Designing a nanobody against a tRNA-binding protein

The target is a tRNA-binding protein from Alphaproteobacteria: MPDFFDIELRVGEIVKAETFAEAKKPAYKLWINFGAALGIKTSSAQITSLYTTQMLIGKLVIAVTNLEPKQVGPFISEVLLLGVDGKNDGDIILIAPDDKADIGNRVH

The starting nanobody, numbered sequentially along its chain: QVQLQESGGGLVQAGGSLRLSCAVSGITVSDADLYWYRQAPGKQRELVAIIYSDGGIFYADSAKGRFTISRDNTKNTVYLQMDNLKPEDTAVYYCNARRGVDSYWGQGTQVTVSS

Co-folded model of the target and the binder:
Amino acid sequence: MPDFFDIELRVGEIVKAETFAEAKKPAYKLWINFGAALGIKTSSAQITSLYTTQMLIGKLVIAVTNLEPKQVGPFISEVLLLGVDGKNDGDIILIAPDDKADIGNRVH
Amino acid sequence: QVQLQESGGGLVQAGGSLRLSCAVSGITVSDADLYWYRQAPGKQRELVAIIYSDGGIFYADSAKGRFTISRDNTKNTVYLQMDNLKPEDTAVYYCNARRGVDSYWGQGTQVTVSS
């Protein structure tokens, strides 16, 4: 089993969100700010059932930041947002800090 | 009391230039990450540029090669130089500062680019 300390989880802020028209399933392309050291990272996320792109701007999230980038169609996905299932099939609820948190902070 | 005051917007012909200013009080700009966003009527707010506290810079694709973000620490002011303006750059431009967990917004300044 992977060691939890091998996975980097960090607080990020979504600064841009777009519909991912090229994706096979409904998805967004996301640009996420992790602060000066990591900068802006990209993610493809299937979170369209509960979130509009406008709702996402400024939202804090938790993401895995130490994965190898993956090609998703014409888009590179560099980080993986954490989420849990919602009430209905296909609902994904994003995981976020319970209160204000500094951007780039690591989960520990 | 943190306040951000944008200025420098206005009407300009396509191909022209404008320099936006964001005067900051209550925090030191070198201790914060400073953002420019814009919002056109009927569209979502979009990121234009970031200048991080350590001086690192990010530009959105729409801004690369035409816009320059900078700051003057002695005036506690952040700038957005906008060159080769296009009608699609028409929007209200907002300054935003984040220091640690806190985020502060200005009131916005209108930029209108006529063809």
């Amino acid at each position: 089993m992977p060691d939890f300390f091998d996975i980097e989880l960090r607080v990020g802020e979504i600064v841009k969100a777009e519909t991912f028209a090229e994706a096979k399933k409904p998805a967004y392309k996301l640009w996420i700010n992790f602060g000066a050291a990591l900068g802006i990272k990209t993610s493809s996320a299937q979170i369209t059932s509960l979130y509009t792109t406008q709702m996402l701007i400024g939202k804090l999230v938790i993401a895995v930041t130490n994965l190898e980038p993956k090609q998703v169609g014409p888009f590179i996905s560099e980080v993986l947002l954490l989420g849990v299932d919602g009430k209905n099939d296909g609902d994904i609820i994003l995981i976020a800090p319970d209160d204000k948190a500094d951007i780039g902070n690591r989960v520990h | 009391q943190v306040q951000l005051q944008e200025s420098g917007g206005g009407l300009v012909q396509a191909g022209g230039s404008l320099r936006l200013s964001c005067a900051v009080s209550g925090i030191t700009v070198s201790d914060a990450d400073l953002y420019w966003y814009r919002q056109a009527p009927g569209k979502q707010r979009e990121l234009v540029a970031i200048i991080y506290s350590d001086g690192g810079i990010f530009y959105a694709d729409s801004a690369k090669g035409r816009f320059t973000i900078s700051r003057d620490n002695t005036k506690n002011t952040v700038y957005l130089q906008m060159d080769n303006l296009k009608p699609e750059d028409t929007a209200v431009y907002y300054c935003n500062a984040r220091r640690g967990v806190d985020s502060y917004w200005g009131q916005g300044t209108q930029v209108t680019v006529s063809s």

All structures and binding effects here are computed, and none has been measured.

The first trial is Y35F, in CDR1, where the binder's tyrosine hydrogen-bonds to the target's E13 and N33. How does the variant compare with the start? It is predicted to bind comparably. F35 only grazes target N33, while binder I50 and V101 find new contacts. Either the hydroxyl matters little or those contacts compensate. The start remains the working design.

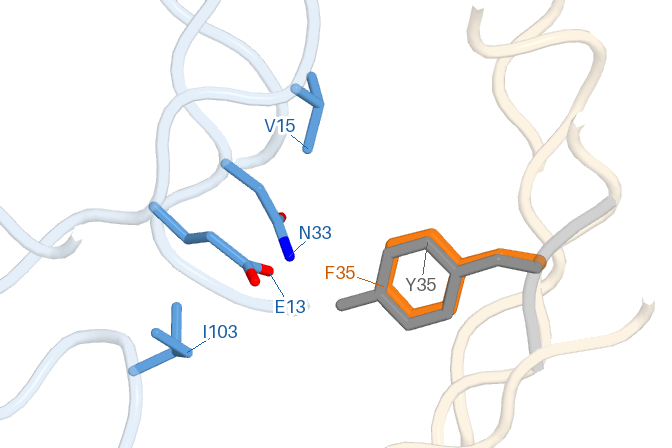
Y35F near target E13, V15, N33 and I103, with the old side chain gray, the new one orange and target residues blue. These views use one predicted model apiece and draw its polar contacts as dashes; the text follows the consensus of the predictions, so the two can differ.

S103N changes a CDR3 serine that makes no lasting contact with the target. Gain, loss, or wash? A predicted gain. The asparagine makes no lasting contact either, so the interface offers no explanation. S103N joins the working design.

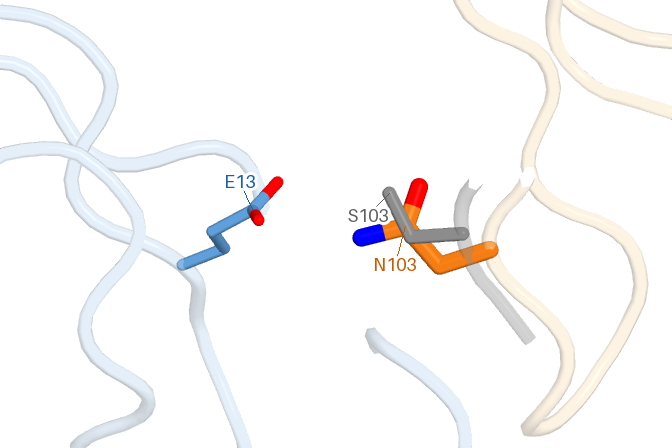
S103N, shown with target E13.

In CDR2, the binder's Y52 hydrogen-bonds to target N33 and lies against N33, G35 and A36. If Y52W were built, would it beat the working design? Probably not; it is expected to fall short. The nanobody docks differently, with W52 against target V15, K16 and W31. Perhaps the larger ring does not settle into the original site in this design. We keep tyrosine.

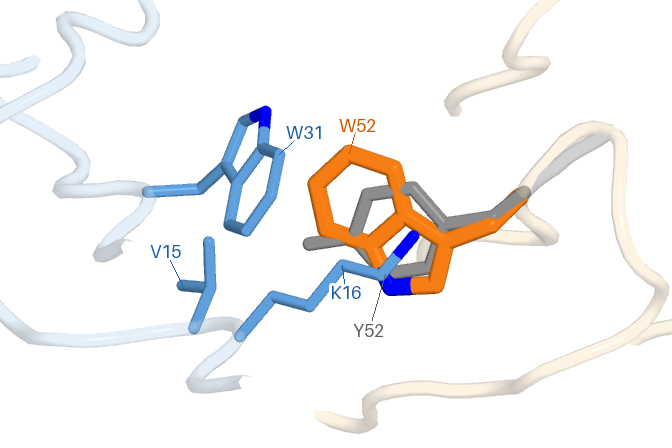
Y52W with target V15, K16 and W31, the old binder laid onto the new pose.

R98Q/N103R makes two changes in CDR3. Binder R98 forms a salt bridge with target E13 and touches target I103, while binder N103 has no regular partner. Does the pair compromise recognition? No, predicted recognition is about the same. Q98 still touches target I103, and the new R103 takes over the bridge to E13. One arginine may be standing in for the other, though neither mutation is tested alone. Neither is kept.

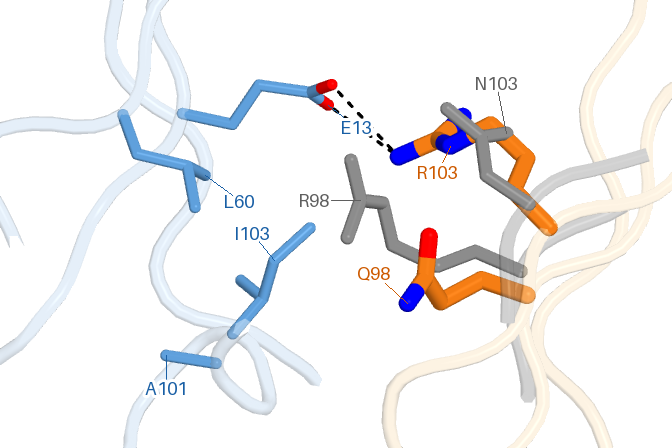
R98Q/N103R beside target E13, L60, A101 and I103.

Y52T puts a small, branched side chain where the binder's ring covers target N33, G35 and A36. Does that make the binder stickier? No, it is predicted to be far less sticky, and no reliable docking emerges. Threonine has a hydroxyl too, but probably lacks the reach and flat surface to cover this loop. Tyrosine stays.

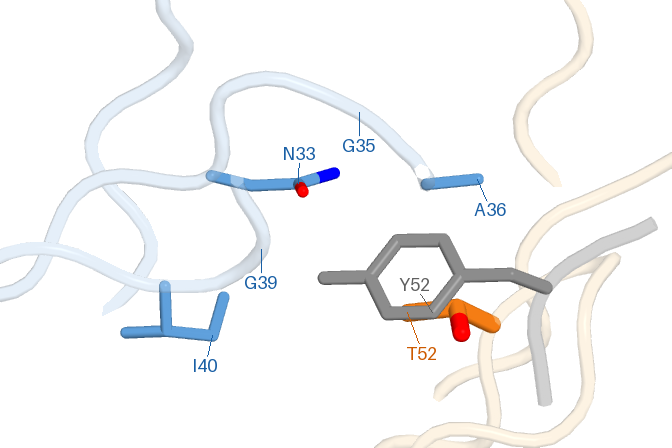
Y52T with target N33, G35, A36, G39 and I40.

Y35Q/F58L replaces two binder rings: Y35, hydrogen-bonded to target N33, and F58 in CDR2, resting against target I40. How does this compare with the working design? It is predicted to bind far worse. L58 still meets I40, while Q35 only brushes target E13 and V15. Losing aromatic surface is a plausible cause, but we cannot divide the blame. Both are dropped.

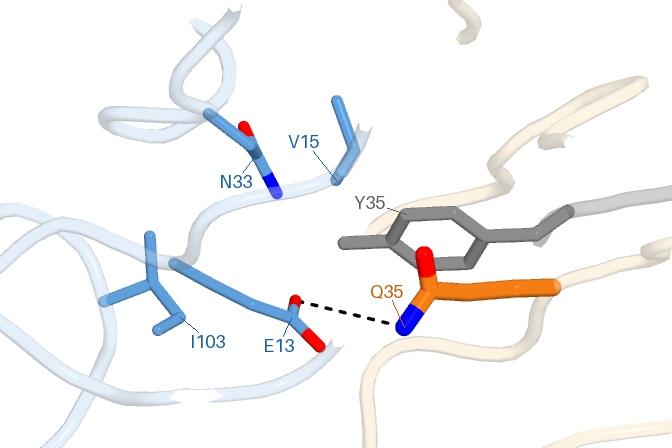
Y35Q near target E13, V15, N33 and I103.

Y52M offers a flexible, hydrophobic chain in place of the binder's ring over target N33, G35 and A36. Is that a gain, a loss, or a wash? A large predicted loss, with no dependable placement of the binder. Hydrophobicity alone seems insufficient here, and the working design is unchanged.

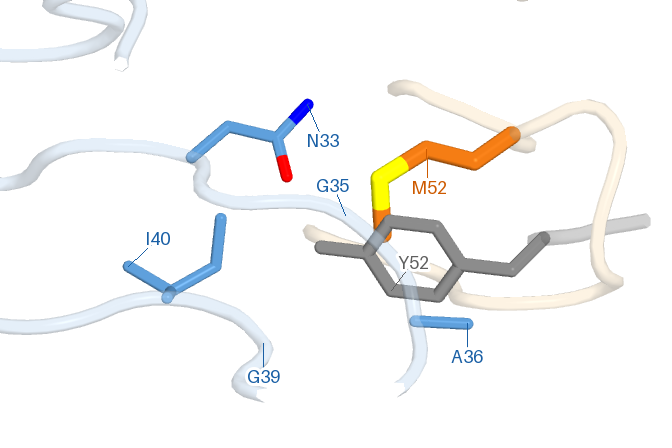
Y52M with target N33, G35, A36, G39 and I40.

The binder's V101, in CDR3, sits against target K100 and A101. Would V101R come out ahead? Probably not; its predicted binding is weaker. The arginine makes a backbone hydrogen bond with target D102 but no salt bridge, apparently a poor trade for valine's close fit. We keep valine.

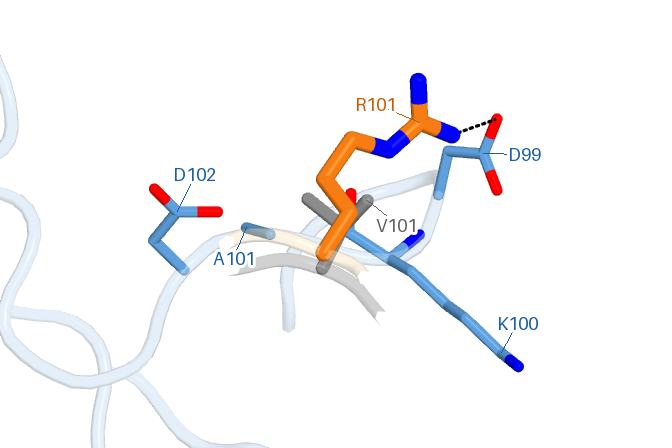
V101R beside target D99, K100, A101 and D102.

Y35K/Y52F alters both binder tyrosines that hydrogen-bond to target N33. Is recognition compromised? Yes, severely, in the prediction. K35 forms a salt bridge with target E13, and F52 still covers N33, G35 and A36. Binder Y37 and R98 gain contacts, while V101 leaves target A101. The missing bonds to N33 or the missing ring at binder position 35 could outweigh the gains, but this pair cannot tell us which. Neither mutation is carried forward.

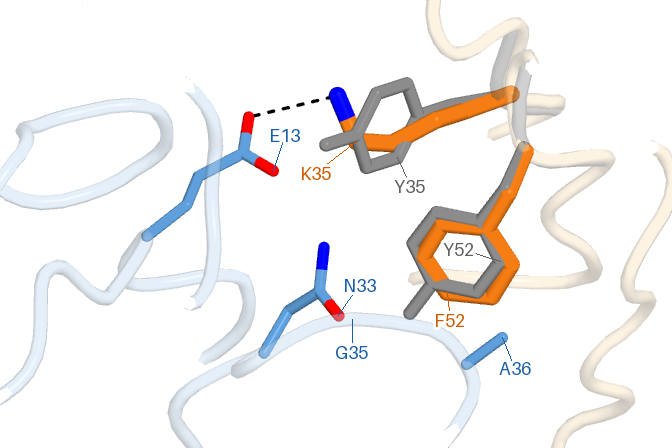
Y35K/Y52F with target E13, N33, G35 and A36, the old binder laid onto the new pose.

S53K lengthens a CDR2 residue that has no stable hold on the target. Is the binder stickier for it? Yes, it is predicted to be stickier. K53 forms a salt bridge with target D102, and binder Y35 engages target E13, while V101 leaves target K100. The new charge pair probably explains the gain, even though the binder's acidic D33 now also lies near target D102. S53K enters the working design.

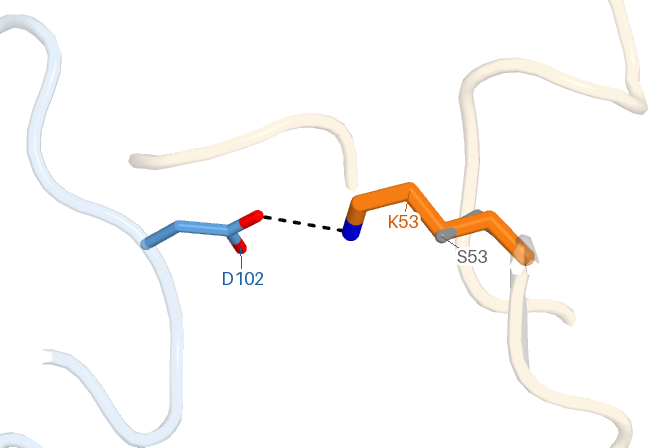
S53K and target D102, the old binder laid onto the new pose.

F58Q exchanges the binder's ring against target I40 for a polar amide. How does binding compare? It is predicted to be far worse. Q58 hydrogen-bonds to target N33, but binder Y35 loses its own bond there, Y52 fits less closely against N33, and framework Q44 loses a bond to the backbone of target A17. The phenylalanine likely both covers I40 and steadies its neighbors, so it stays.

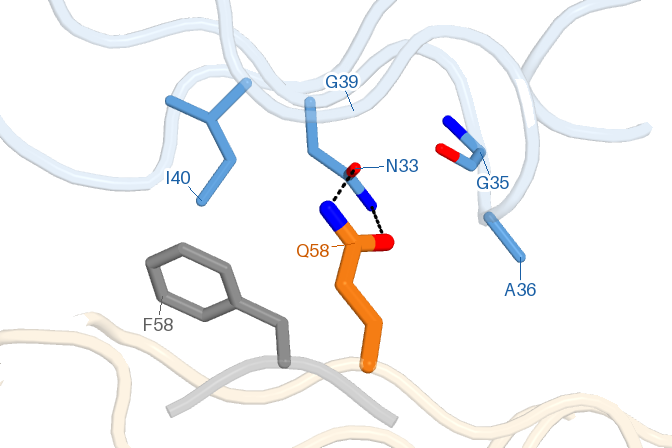
F58Q with target N33, G35, A36, G39 and I40.

V101R returns, now that the binder's valine rests against target L60 and D99. Gain, loss, or wash in this setting? A predicted loss again. R101 touches target L60, D98, D99 and K100 and hydrogen-bonds to the backbone of P97 and D98. The binder's own D102 also pairs with target K100. These added contacts do not explain the loss, though pinning down a long, charged chain may cost more than it returns. Valine stays.

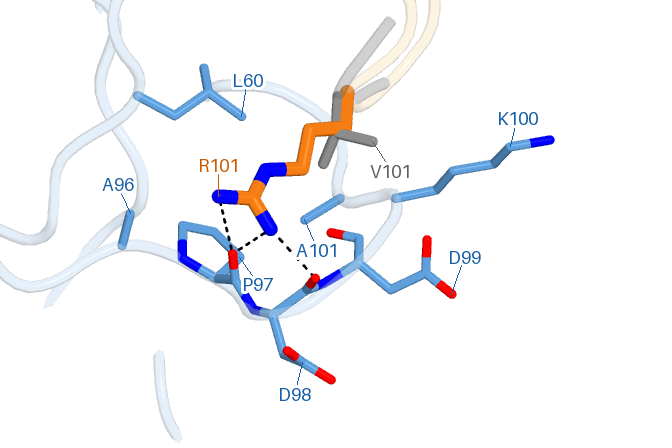
V101R beside target L60 and the stretch from A96 to A101.

Y52L puts a branched hydrocarbon where the binder's tyrosine meets target N33, G35 and A36. If built, would it beat the working design? Probably not; it is expected to fall far short, and no convincing complex forms. Together with threonine and methionine, this suggests that the site needs a ring. The mutation is dropped.

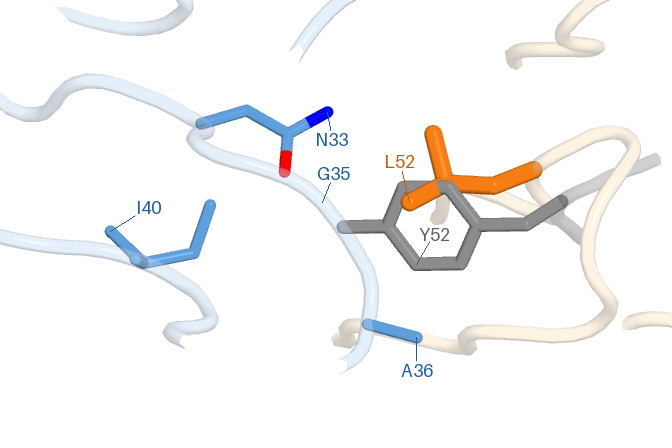
Y52L with target N33, G35, A36 and I40.

By now the binder's R98 bridges to target E13, hydrogen-bonds to the backbone of G58, and lies along L60 and I103. Does R98H compromise recognition? Yes, predicted recognition suffers greatly. The pose shifts, H98 retains only I103, and binder Y35 loses E13, although V101 gains contacts. Histidine is shorter and mostly uncharged, and this time no second arginine is there to cover for it. We keep R98.

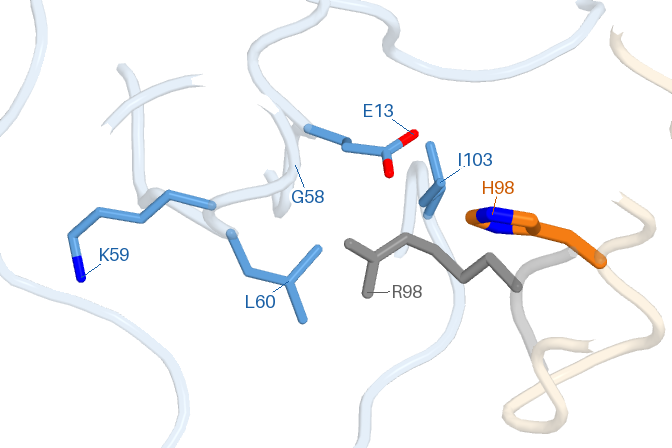
R98H near target E13, G58, K59, L60 and I103.

D33I/Y52W changes the CDR1 aspartate near the like-charged target D102, along with the binder's tyrosine over target N33, G35 and A36. Does the pair make the binder stickier? Yes, stickier by prediction. I33 meets target I103, and the likely repulsion is gone. W52 keeps the hydrogen bond to N33 and extends its cover to target G39 and I40. Y52W alone fared worse earlier, so I33, K53 or both may help hold a pose that suits the larger ring. We cannot credit either mutation separately, and both enter the working design.

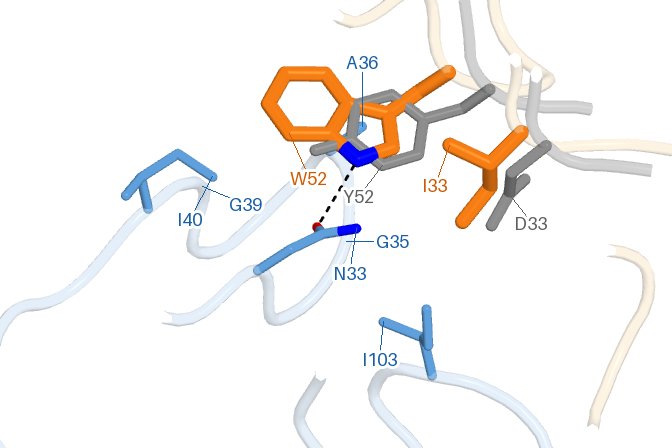
D33I/Y52W with target N33, G35, A36, G39, I40 and I103.

G100D adds an acid in CDR3, where the binder's glycine just skims target A101 and D102. How does it compare with the working design? It is predicted to bind worse. D100 touches target K100, as V101 now does, but also sits near target D102. Charge repulsion is a likely cause, perhaps along with lost backbone freedom. Glycine stays.

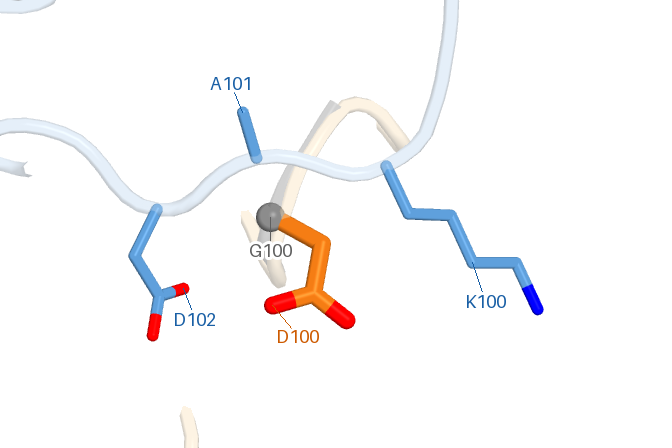
G100D beside target K100, A101 and D102.

R98K keeps the positive charge of the binder residue that meets target E13, G58, L60 and I103. Gain, loss, or wash? A large predicted loss. Lysine preserves the salt bridge to E13 and the backbone bond to G58, but loses L60 and I103, and binder V101 slips off L60 too. Arginine's broad, flat tip seems to supply a fit that charge alone cannot. The mutation is dropped.

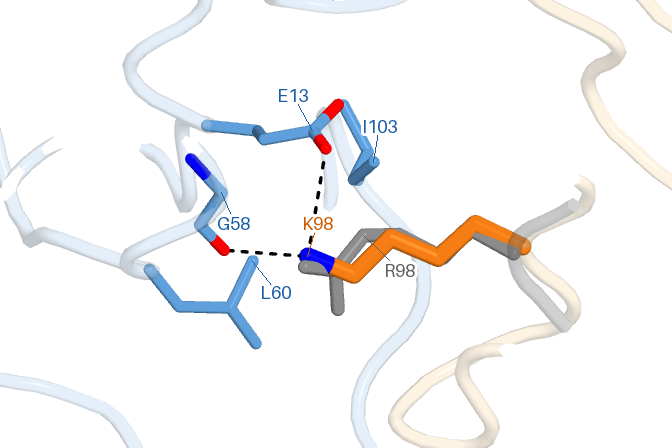
R98K with target E13, G58, L60 and I103.

The best design overall carries D33I/Y52W/S53K/S103N and is predicted to bind far better than the start, with a confidently modelled interface: QVQLQESGGGLVQAGGSLRLSCAVSGITVSDAILYWYRQAPGKQRELVAIIWKDGGIFYADSAKGRFTISRDNTKNTVYLQMDNLKPEDTAVYYCNARRGVDNYWGQGTQVTVSS

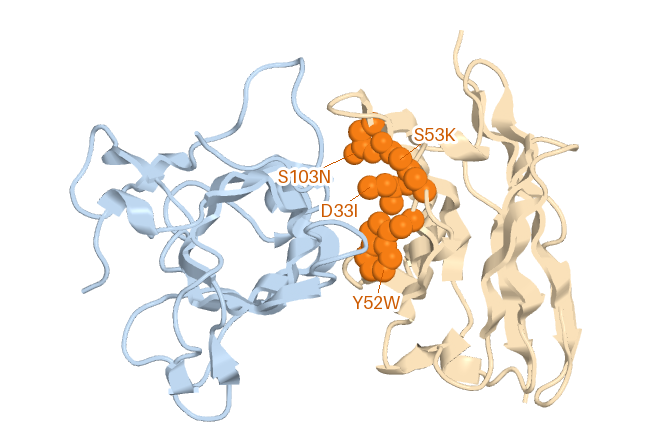
The final complex, with the target pale blue, the binder pale orange and side chains that differ from the start as orange spheres.

So what does this target want? The predictions favor aromatic residues around target N33 and I40. Binder position 52 does best with tyrosine or, alongside I33 and K53, tryptophan. Position 58 favors phenylalanine, and position 35 accepts tyrosine or phenylalanine. Target E13 calls for an arginine, which from binder position 98 also reaches L60 and I103.

Near target D102, the predictions favor lysine at binder position 53 and no nearby acid, with isoleucine at 33 and glycine at 100. Compact valine suits binder position 101, and asparagine is favored at 103 for no visible reason. Framework Y37, Q44 and L47, never varied here, complete the interface at target I57, T53 and V15 respectively.

The changes to avoid are replacing the rings with nonaromatic side chains, putting lysine or histidine at binder position 98, and putting arginine at 101. A new hydrogen bond or salt bridge is no guarantee of better predicted binding, especially when it costs a close fit.